# Fitting a minibinder to a Clostridium LytTR domain

The site on this target, a LytTR family DNA-binding domain-containing protein from Clostridium, posed a mixed chemical problem. Tryptophan, valine and isoleucine formed a nonpolar surface, while a histidine, two arginines and exposed loop backbone offered polar groups. A binder covering such a site must shield the former from water while replacing the hydrogen bonds that water makes with the latter.

Target sequence: MEKILVLAKDESALKDLREFIENHENIKEFQLNTEGKEEQNFNLGVNKLPISKDGSVYFINYEDILYINVKGRELNIVTYNATHTCEESLTFIENRLKGNTFMKCHRSYIVNLTKVNKITHWVNGIYLLELEGIEEKVPVSRSYYKDLKLILEI

Starting minibinder, 93 residues: SEYELNPSPETELPLLKFLKKMAEKDLKRVKSKKKRKQVKNEIEFIELEIKAAESGEKDGGPLYADIYGEDEDEYAKELKKFAKKHGIPLRKV

Predicted structure:
């Protein structure tokens, strides 16, 4: 489990940073002023996906996420240990994941590219992604496969 | 031969169900182990798309049908008839 340490000198900055973490993808560095001593930078390393469920916001480490899909009316975030449901649309989650290693690969799926072990042709220009540590395979539609090839330089 | 079909939101599910029926018929006739696996994979893909369409996920994009073998002309005729009946644009690619 990744822990995030946030240090701020005043309450206004801390409030803004909490809000930023809840609504944004990554914070790489935060500069602290420490009583006239040399300034220190720290890397927050925030790599968490905020999701809404039952009026609360939950944070899931990106490194734990294998893929995200929609089945029925539920958006499911599949991790190594559990499947988390949330109230957001796939499009909303996709936008929140911009600038990360996630890619929409099918109208119903977003995959974490860092978790892909193997790409296999399935049928009619559709491909399957085999992921670390799970048996489920993730489909890549024909149009998204063109984008996948460009990203992976294959 | 491969055919590209561009259904509307209203015709996608009927088209998918029609394609599944065609593949199921083909599975009963095809004897080669390799070809039978290909048809089974096609059926599995179509079932995935049916579930996606039923979930309300829109804009699946074009669908592709790969028709080959000794019954190619029969299946192509059936596909073209269905596409014409439902106003689904179809082209050979």
């Amino acid at each position: 489990m990744e822990k995030i340490l946030v240090l701020a000198k005043d309450e206004s900055a801390l409030k803004d940073l909490r809000e930023f973490i809840e609504n944004h993808e990554n914070i790489k560095e935060f500069q602290l002023n420490t009583e006239g001593k040399e300034e220190q930078n720290f890397n927050l390393g925030v790599n968490k996906l905020p999701i809404s469920k039952d009026g609360s916001v939950y944070f899931i480490n990106y490194e734990d996420i294998l893929y995200i899909n929609v089945k029925g009316r539920e958006l499911n975030i599949v991790t190594y240990n559990a499947t988390h449901t949330c109230e957001e649309s796939l499009t909303f989650i996709e936008n929140r994941l911009k600038g990360n290693t996630f890619m929409k690969c099918h109208r119903s799926y977003i995959v974490n590219l860092t978790k892909v072990n193997k790409i296999t042709h399935w049928v009619n220009g559709i491909y399957l992604l085999e992921l670390e540590g799970i048996e489920e395979k993730v489909p890549v539609s024909r149009s998204y496969y063109k984008d996948l090839k460009l990203i992976l330089e294959i | 031969s491969e055919y590209e079909l561009n259904p509307s939101p209203e015709t996608e599910l009927p088209l998918l169900k029609f394609l599944k029926k065609m593949a199921e018929k083909d599975l009963k006739r095809v004897k080669s182990k390799k070809k039978r696996k290909q048809v089974k994979n096609e059926i599995e893909f179509i079932e995935l798309e049916i579930k996606a369409a039923e979930s309300g996920e829109k804009d699946g994009g074009p669908l592709y049908a790969d028709i080959y073998g000794e019954d190619e002309d029969e299946y192509a005729k059936e596909l073209k008839k269905f596409a014409k009946k439902h106003g689904i644009p179809l082209r050979k690619v």

The binder met the site mainly through its second helix, which reached from the target's Trp122 and Val123 past His106 and Arg107 to Gly72. Each design below was made from the parent, meaning the best design up to that point. All structures and effects were computed, and none was measured in an experiment.

## E49L

Binder Glu49, in the second helix, formed a hydrogen bond to target His106, along with a salt bridge and a backbone hydrogen bond to Arg107. Binding after E49L was predicted to be far weaker. The variant could not be placed reliably on the target, plausibly because leucine supplies neither charge nor side-chain hydrogen bonds. Glu49 stayed.

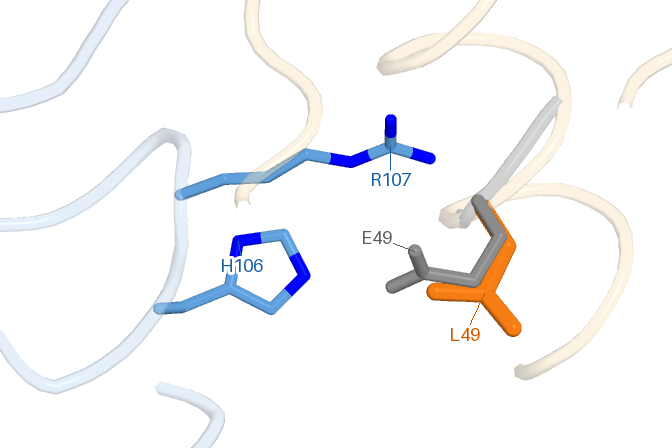
E49L overlaid on the parent's pose, with the old side chain in gray, the new one in orange and target His106 and Arg107 in blue. Only one of the repeated predictions is pictured each time, with dashes for its possible hydrogen bonds; a bond that most other predictions lack is treated as absent in the text.

## E49Q

Glutamine kept the shape of the same glutamate facing target His106 and Arg107, but replaced its carboxylate with an amide. In the E49Q variant, the modelled interaction was greatly weakened. Again no dependable arrangement emerged. Together, the two rejected mutations suggested that this position needed the negative charge itself.

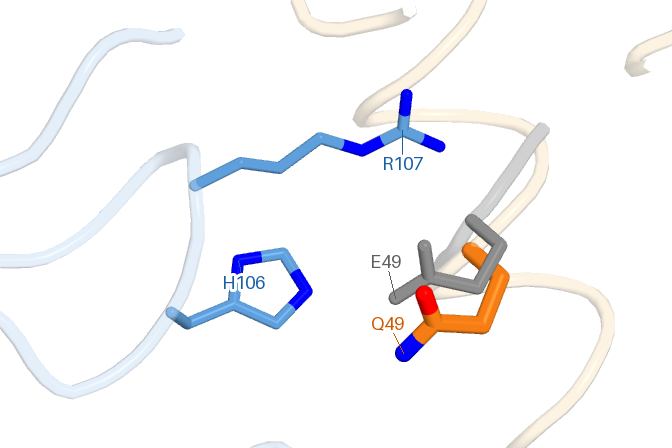
E49Q overlaid on the parent's pose, beside target His106 and Arg107.

## F45Y

Binder Phe45, one helical turn away, lay against target Trp122, Val123 and Ile126. Checked in silico, F45Y looked like an upgrade, and it became the parent. Tyrosine touched the same residues, so the contacts did not explain the gain. Its hydroxyl may have suited a partly exposed edge of the nonpolar patch.

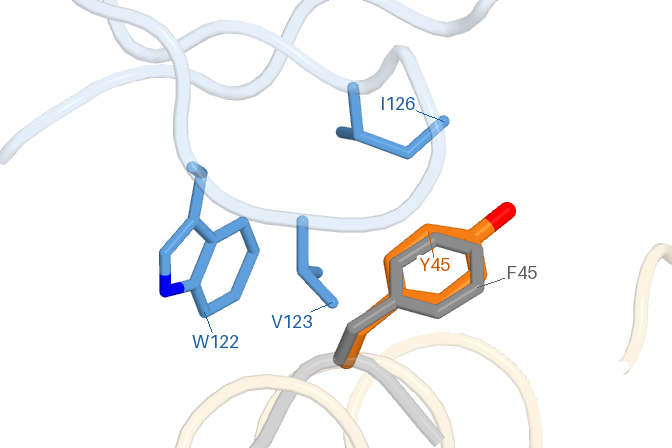
F45Y with target Trp122, Val123 and Ile126.

## A52D

The methyl group of binder Ala52, also in the second helix, rested on target Arg107. Predicted binding after A52D was far weaker, and alanine was kept. The model found no convincing placement. Although an acid beside an arginine seems attractive, there may have been too little room for a carboxylate.

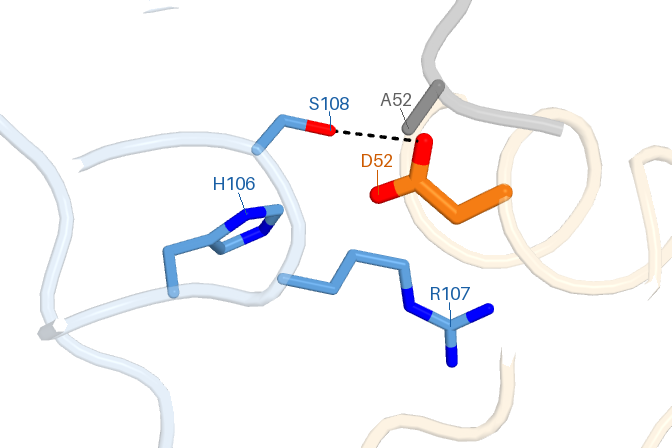
A52D with target His106, Arg107 and Ser108.

## E42Y

Binder Glu42, in the second helix, only grazed target Val123 and Asn124. In the E42Y variant, the computed interaction was strengthened, and the mutation joined F45Y in the parent. Tyr42 settled against Val123, probably offering the valine a better nonpolar partner. Elsewhere, binder Asp66 gained a hydrogen bond to target Asn124, while binder Glu2 lost its salt bridge to target Arg142.

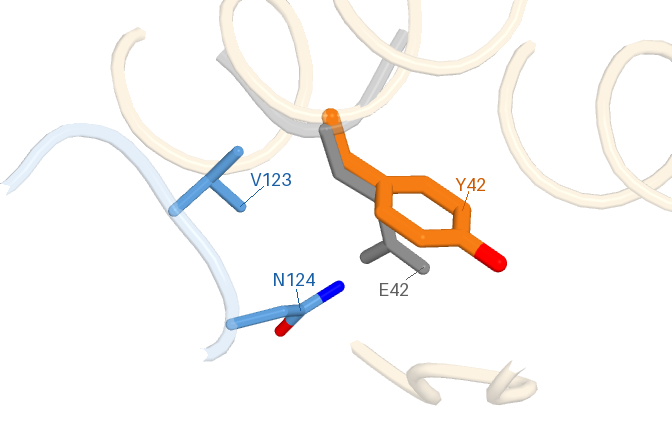
E42Y with target Val123 and Asn124.

## E12K

From the first helix, binder Glu12 formed another salt bridge with target Arg107. In silico, E12K looked like a large downgrade and was dropped. Lysine still touched the arginine, but brought positive charge close to it, probably turning attraction into repulsion. The return of the bridge from binder Glu2 to target Arg142 did not compensate.

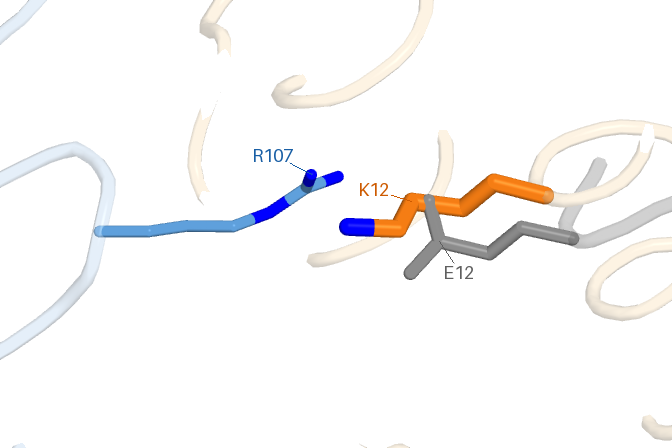
E12K with target Arg107.

## A52N

This design replaced binder Ala52, which sat against target Arg107, with a neutral amide. Binding after A52N was computed to be far weaker, so the parent stood. Asn52 lay against target Ser108 instead, and hydrogen bonds from binder Ser55 to target Gly72 and from binder Glu57 to target Arg107 disappeared. Since aspartate had also fared badly, added bulk or polarity seemed a likelier cause than charge alone.

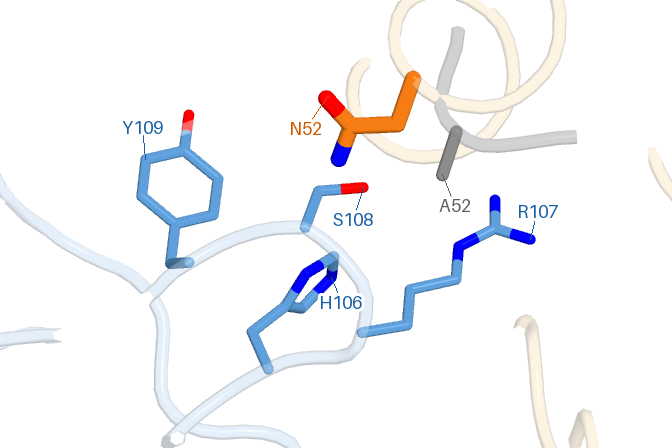
A52N with target His106, Arg107, Ser108 and Tyr109.

## D59Q/D66S

Binder Asp59, in a loop, scarcely reached target Arg107, while Asp66, in the binder's second strand, touched and hydrogen-bonded to target Asn124. In the D59Q/D66S variant, the predicted interaction was weakened, and neither mutation was kept. Gln59 leaned on Arg107, Ser66 retained the hydrogen bond without the packing, and binder Tyr68 also bonded to Asn124. The binder's Glu2 bridge returned too. Removing two acids near an arginine-bearing site may have cost attraction, but the mutations were not tested separately.

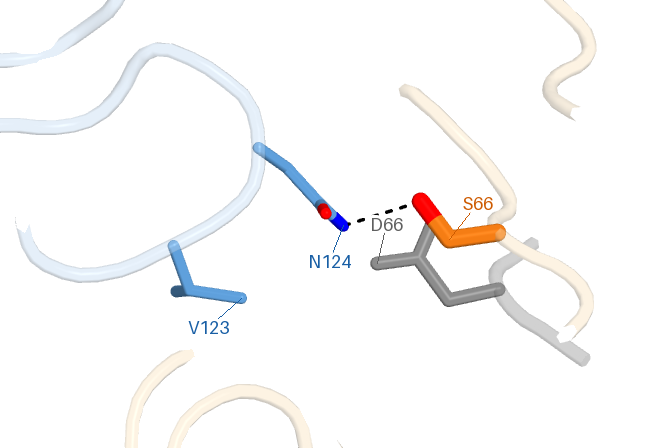
D66S with target Val123 and Asn124.

## N41Y

Binder Asn41, in the second helix, lay against target Trp122. Evaluated computationally, N41Y looked like a major downgrade, and asparagine remained. Tyrosine touched both Trp122 and Val123, so the contacts gave no clear reason for the loss. The ring may have been awkward to accommodate near the binder's Tyr42 and Tyr45.

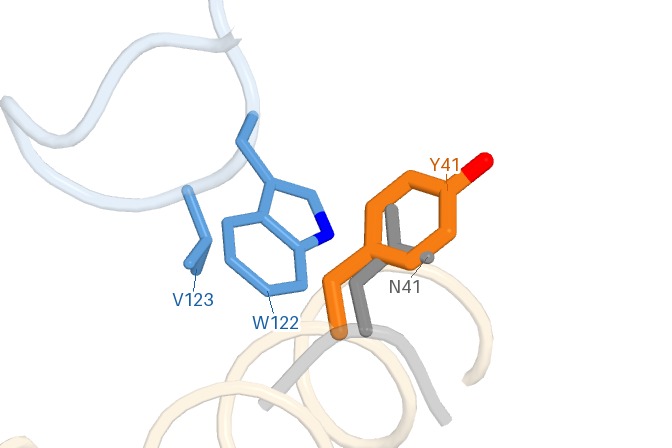
N41Y with target Trp122 and Val123.

## L16Q/L48F

Binder Leu16, in the first helix, brushed target Arg107, and Leu48, in the second, nestled against target His106 and Pro139. Binding after L16Q/L48F was predicted to be far weaker, and both were discarded. Gln16 remained marginal to the interface, while Phe48 kept leucine's partners and added target Tyr109. Binder Tyr68 gained a hydrogen bond to target Asn124, but binder Glu57 lost its backbone bond to Arg107. The larger ring may have shifted the helix, or glutamine may have disturbed the binder's own packing.

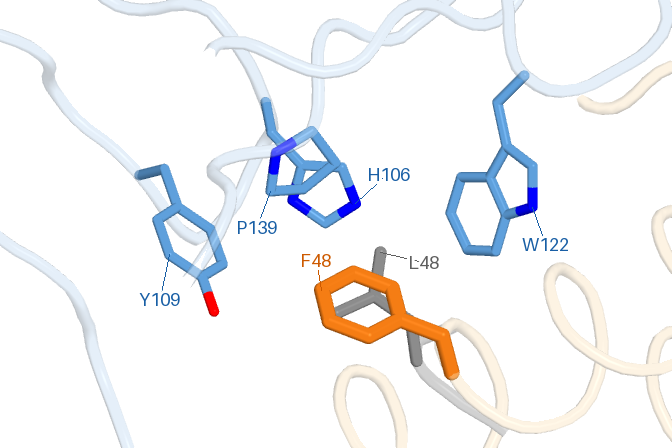
L48F with target His106, Tyr109, Trp122 and Pro139.

## E12L

Here binder Glu12, the first helix's salt-bridge partner for target Arg107, became nonpolar. In the E12L variant, the modelled interaction was greatly weakened, and glutamate stayed. Leucine touched Arg107, but binder Glu49 and Glu57 lost their backbone hydrogen bonds to it. New contacts with that arginine from binder Glu49 and Lys58, and a restored Glu2 bridge, were not enough. Read alongside E12K, this suggested that losing the acid was costly even without repulsion.

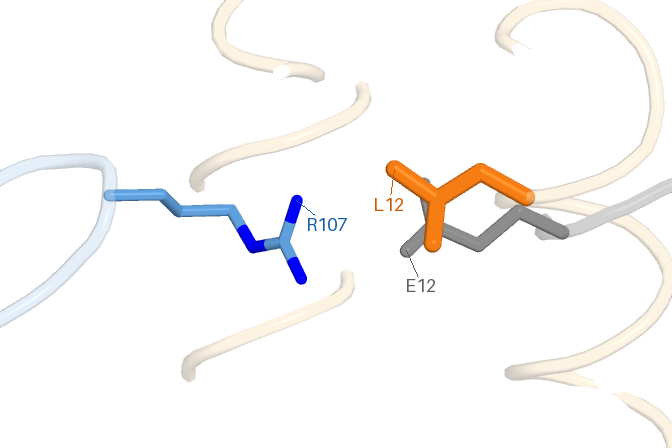
E12L with target Arg107.

## E57V

Binder Glu57, in the loop after the second helix, touched target Val70 and Arg107 and made a backbone hydrogen bond with the latter. Checked in silico, E57V looked like a wash, leaving the parent unchanged. Valine preserved all these contacts, and the binder's Glu2 bridge reappeared. This position apparently did not depend on a carboxylate.

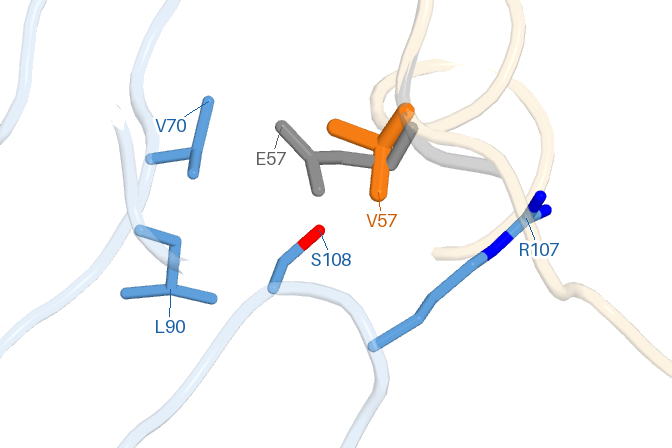
E57V with target Val70, Leu90, Arg107 and Ser108.

## K51E/E57Q

Binder Lys51, in the second helix, had no lasting contact with the target, whereas binder Glu57 lay against target Val70 and Arg107. Predicted binding after K51E/E57Q was stronger, and both mutations entered the parent. Glu51 hydrogen-bonded to the backbone of target Gly72, Gln57 kept the loop's contacts, and binder Glu2 again paired with target Arg142. The new hydrogen bond was a plausible contributor, although neither mutation was tested alone.

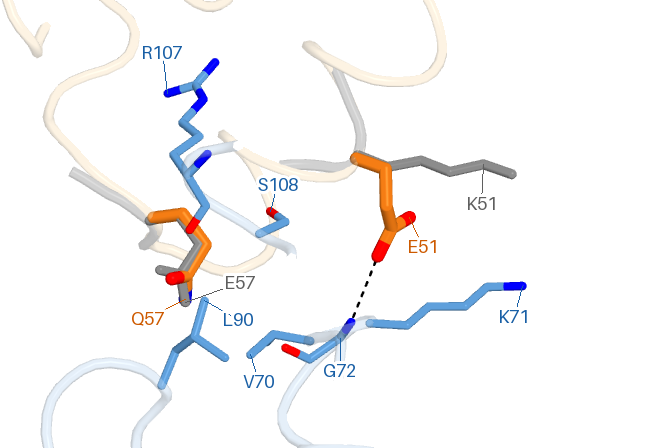
K51E/E57Q with target Val70, Lys71, Gly72, Leu90, Arg107 and Ser108.

## E44M

Binder Glu44, in the second helix, ran alongside target Trp122. In the E44M variant, the computed interaction was essentially preserved, and the parent was retained. Methionine touched the same tryptophan, while a hydrogen bond from binder Asn41 moved from that residue's backbone to its side chain. The methylene groups common to glutamate and methionine may have provided all the packing needed.

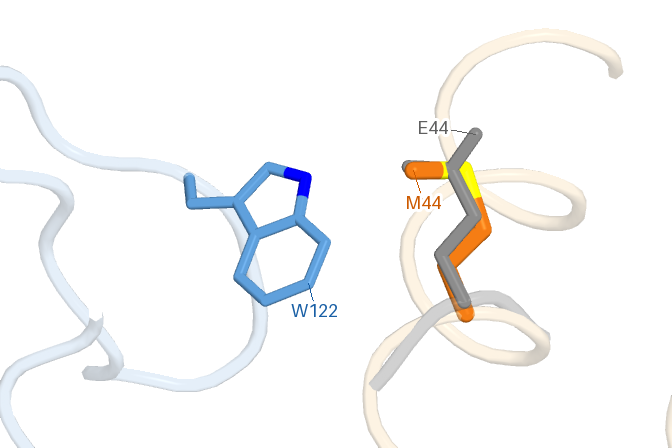
E44M with target Trp122.

## A52E

This design put a longer, more flexible acid in place of binder Ala52, against target Arg107. In silico, A52E looked like a severe downgrade and was set aside. No trustworthy model of the complex resulted. Aspartate, asparagine and glutamate all pointed to a space too tight for larger polar groups, though larger nonpolar ones went untested.

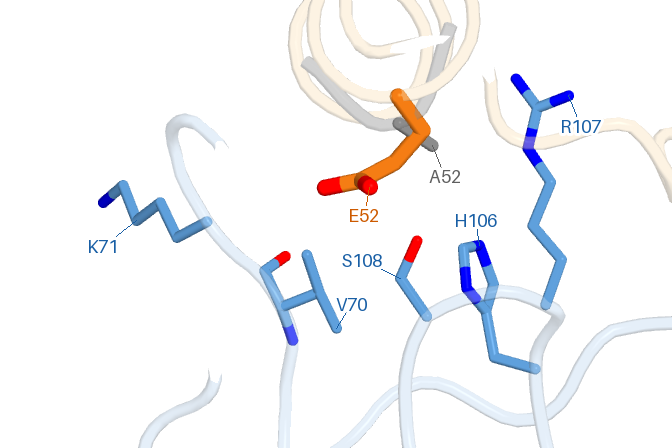
A52E with target Val70, Lys71, His106, Arg107 and Ser108.

## L48N

Binder Leu48, in contact with target His106 and Pro139, was exchanged for a smaller polar residue. Binding after L48N was predicted to be far weaker, and leucine was kept. Asparagine left both partners and only skimmed target Trp122. The binder also lost Glu2's salt bridge, Asn41's hydrogen bond to the Trp122 backbone and Tyr45's contact with target Val123, although Asp66 gained packing against target Asn124. Leucine probably helped seat the whole helix.

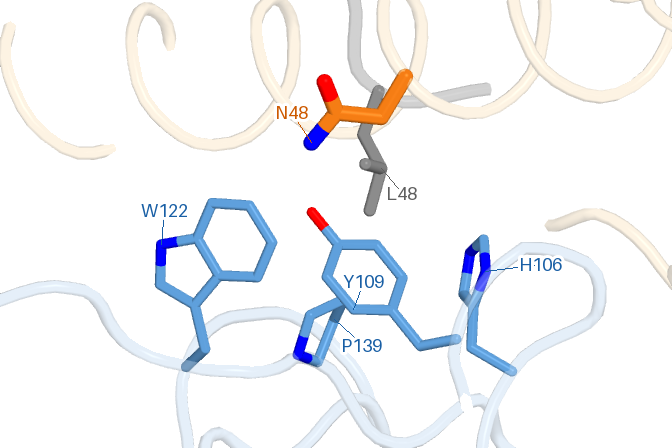
L48N with target His106, Tyr109, Trp122 and Pro139.

## E42Y/F45Y/K51E/E57Q

The best design carried these four mutations. It was predicted to bind far better than the starting minibinder, and its interface was modelled with confidence.

Final sequence: SEYELNPSPETELPLLKFLKKMAEKDLKRVKSKKKRKQVKNYIEYIELEIEAAESGQKDGGPLYADIYGEDEDEYAKELKKFAKKHGIPLRKV

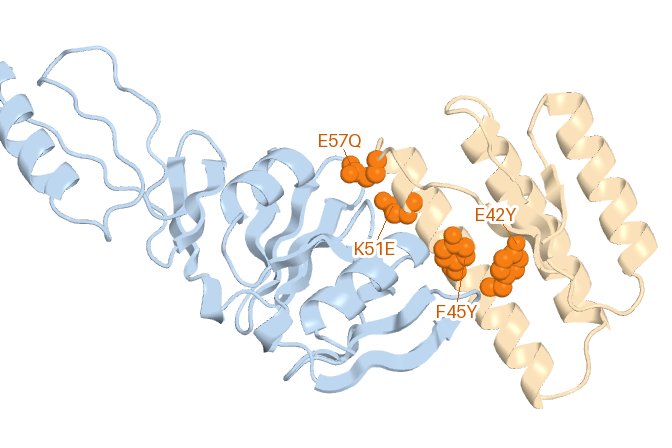
The whole final complex, with the target in pale blue, the binder in pale orange and the side chains changed by E42Y/F45Y/K51E/E57Q as orange spheres.

## What the target asked of a binder

At the polar part of the site, the predictions favored glutamates at binder positions 12 and 49 to pair with target Arg107, with Glu49 also bonding to target His106. Nearby, they favored a small alanine at 52 and a medium-sized nonpolar leucine at 48. On the nonpolar surface, tyrosine suited position 45, against target Trp122, Val123 and Ile126, and position 42, against Val123.

Toward the edges, the preferred binder used Glu51 and Ser55 to bond to the backbone of target Gly72, Asn41 to meet target Trp122, and Asp66 to reach target Asn124. Positions 44 and 57 tolerated uncharged replacements that kept their packing.

The predictions argued against neutralizing the acids at 12 or 49, reversing the charge at 12, placing larger polar groups at 52, making 48 small and polar, or putting a bulky ring at 41. Extra contacts elsewhere did not make up for disturbing the arrangement around target Arg107.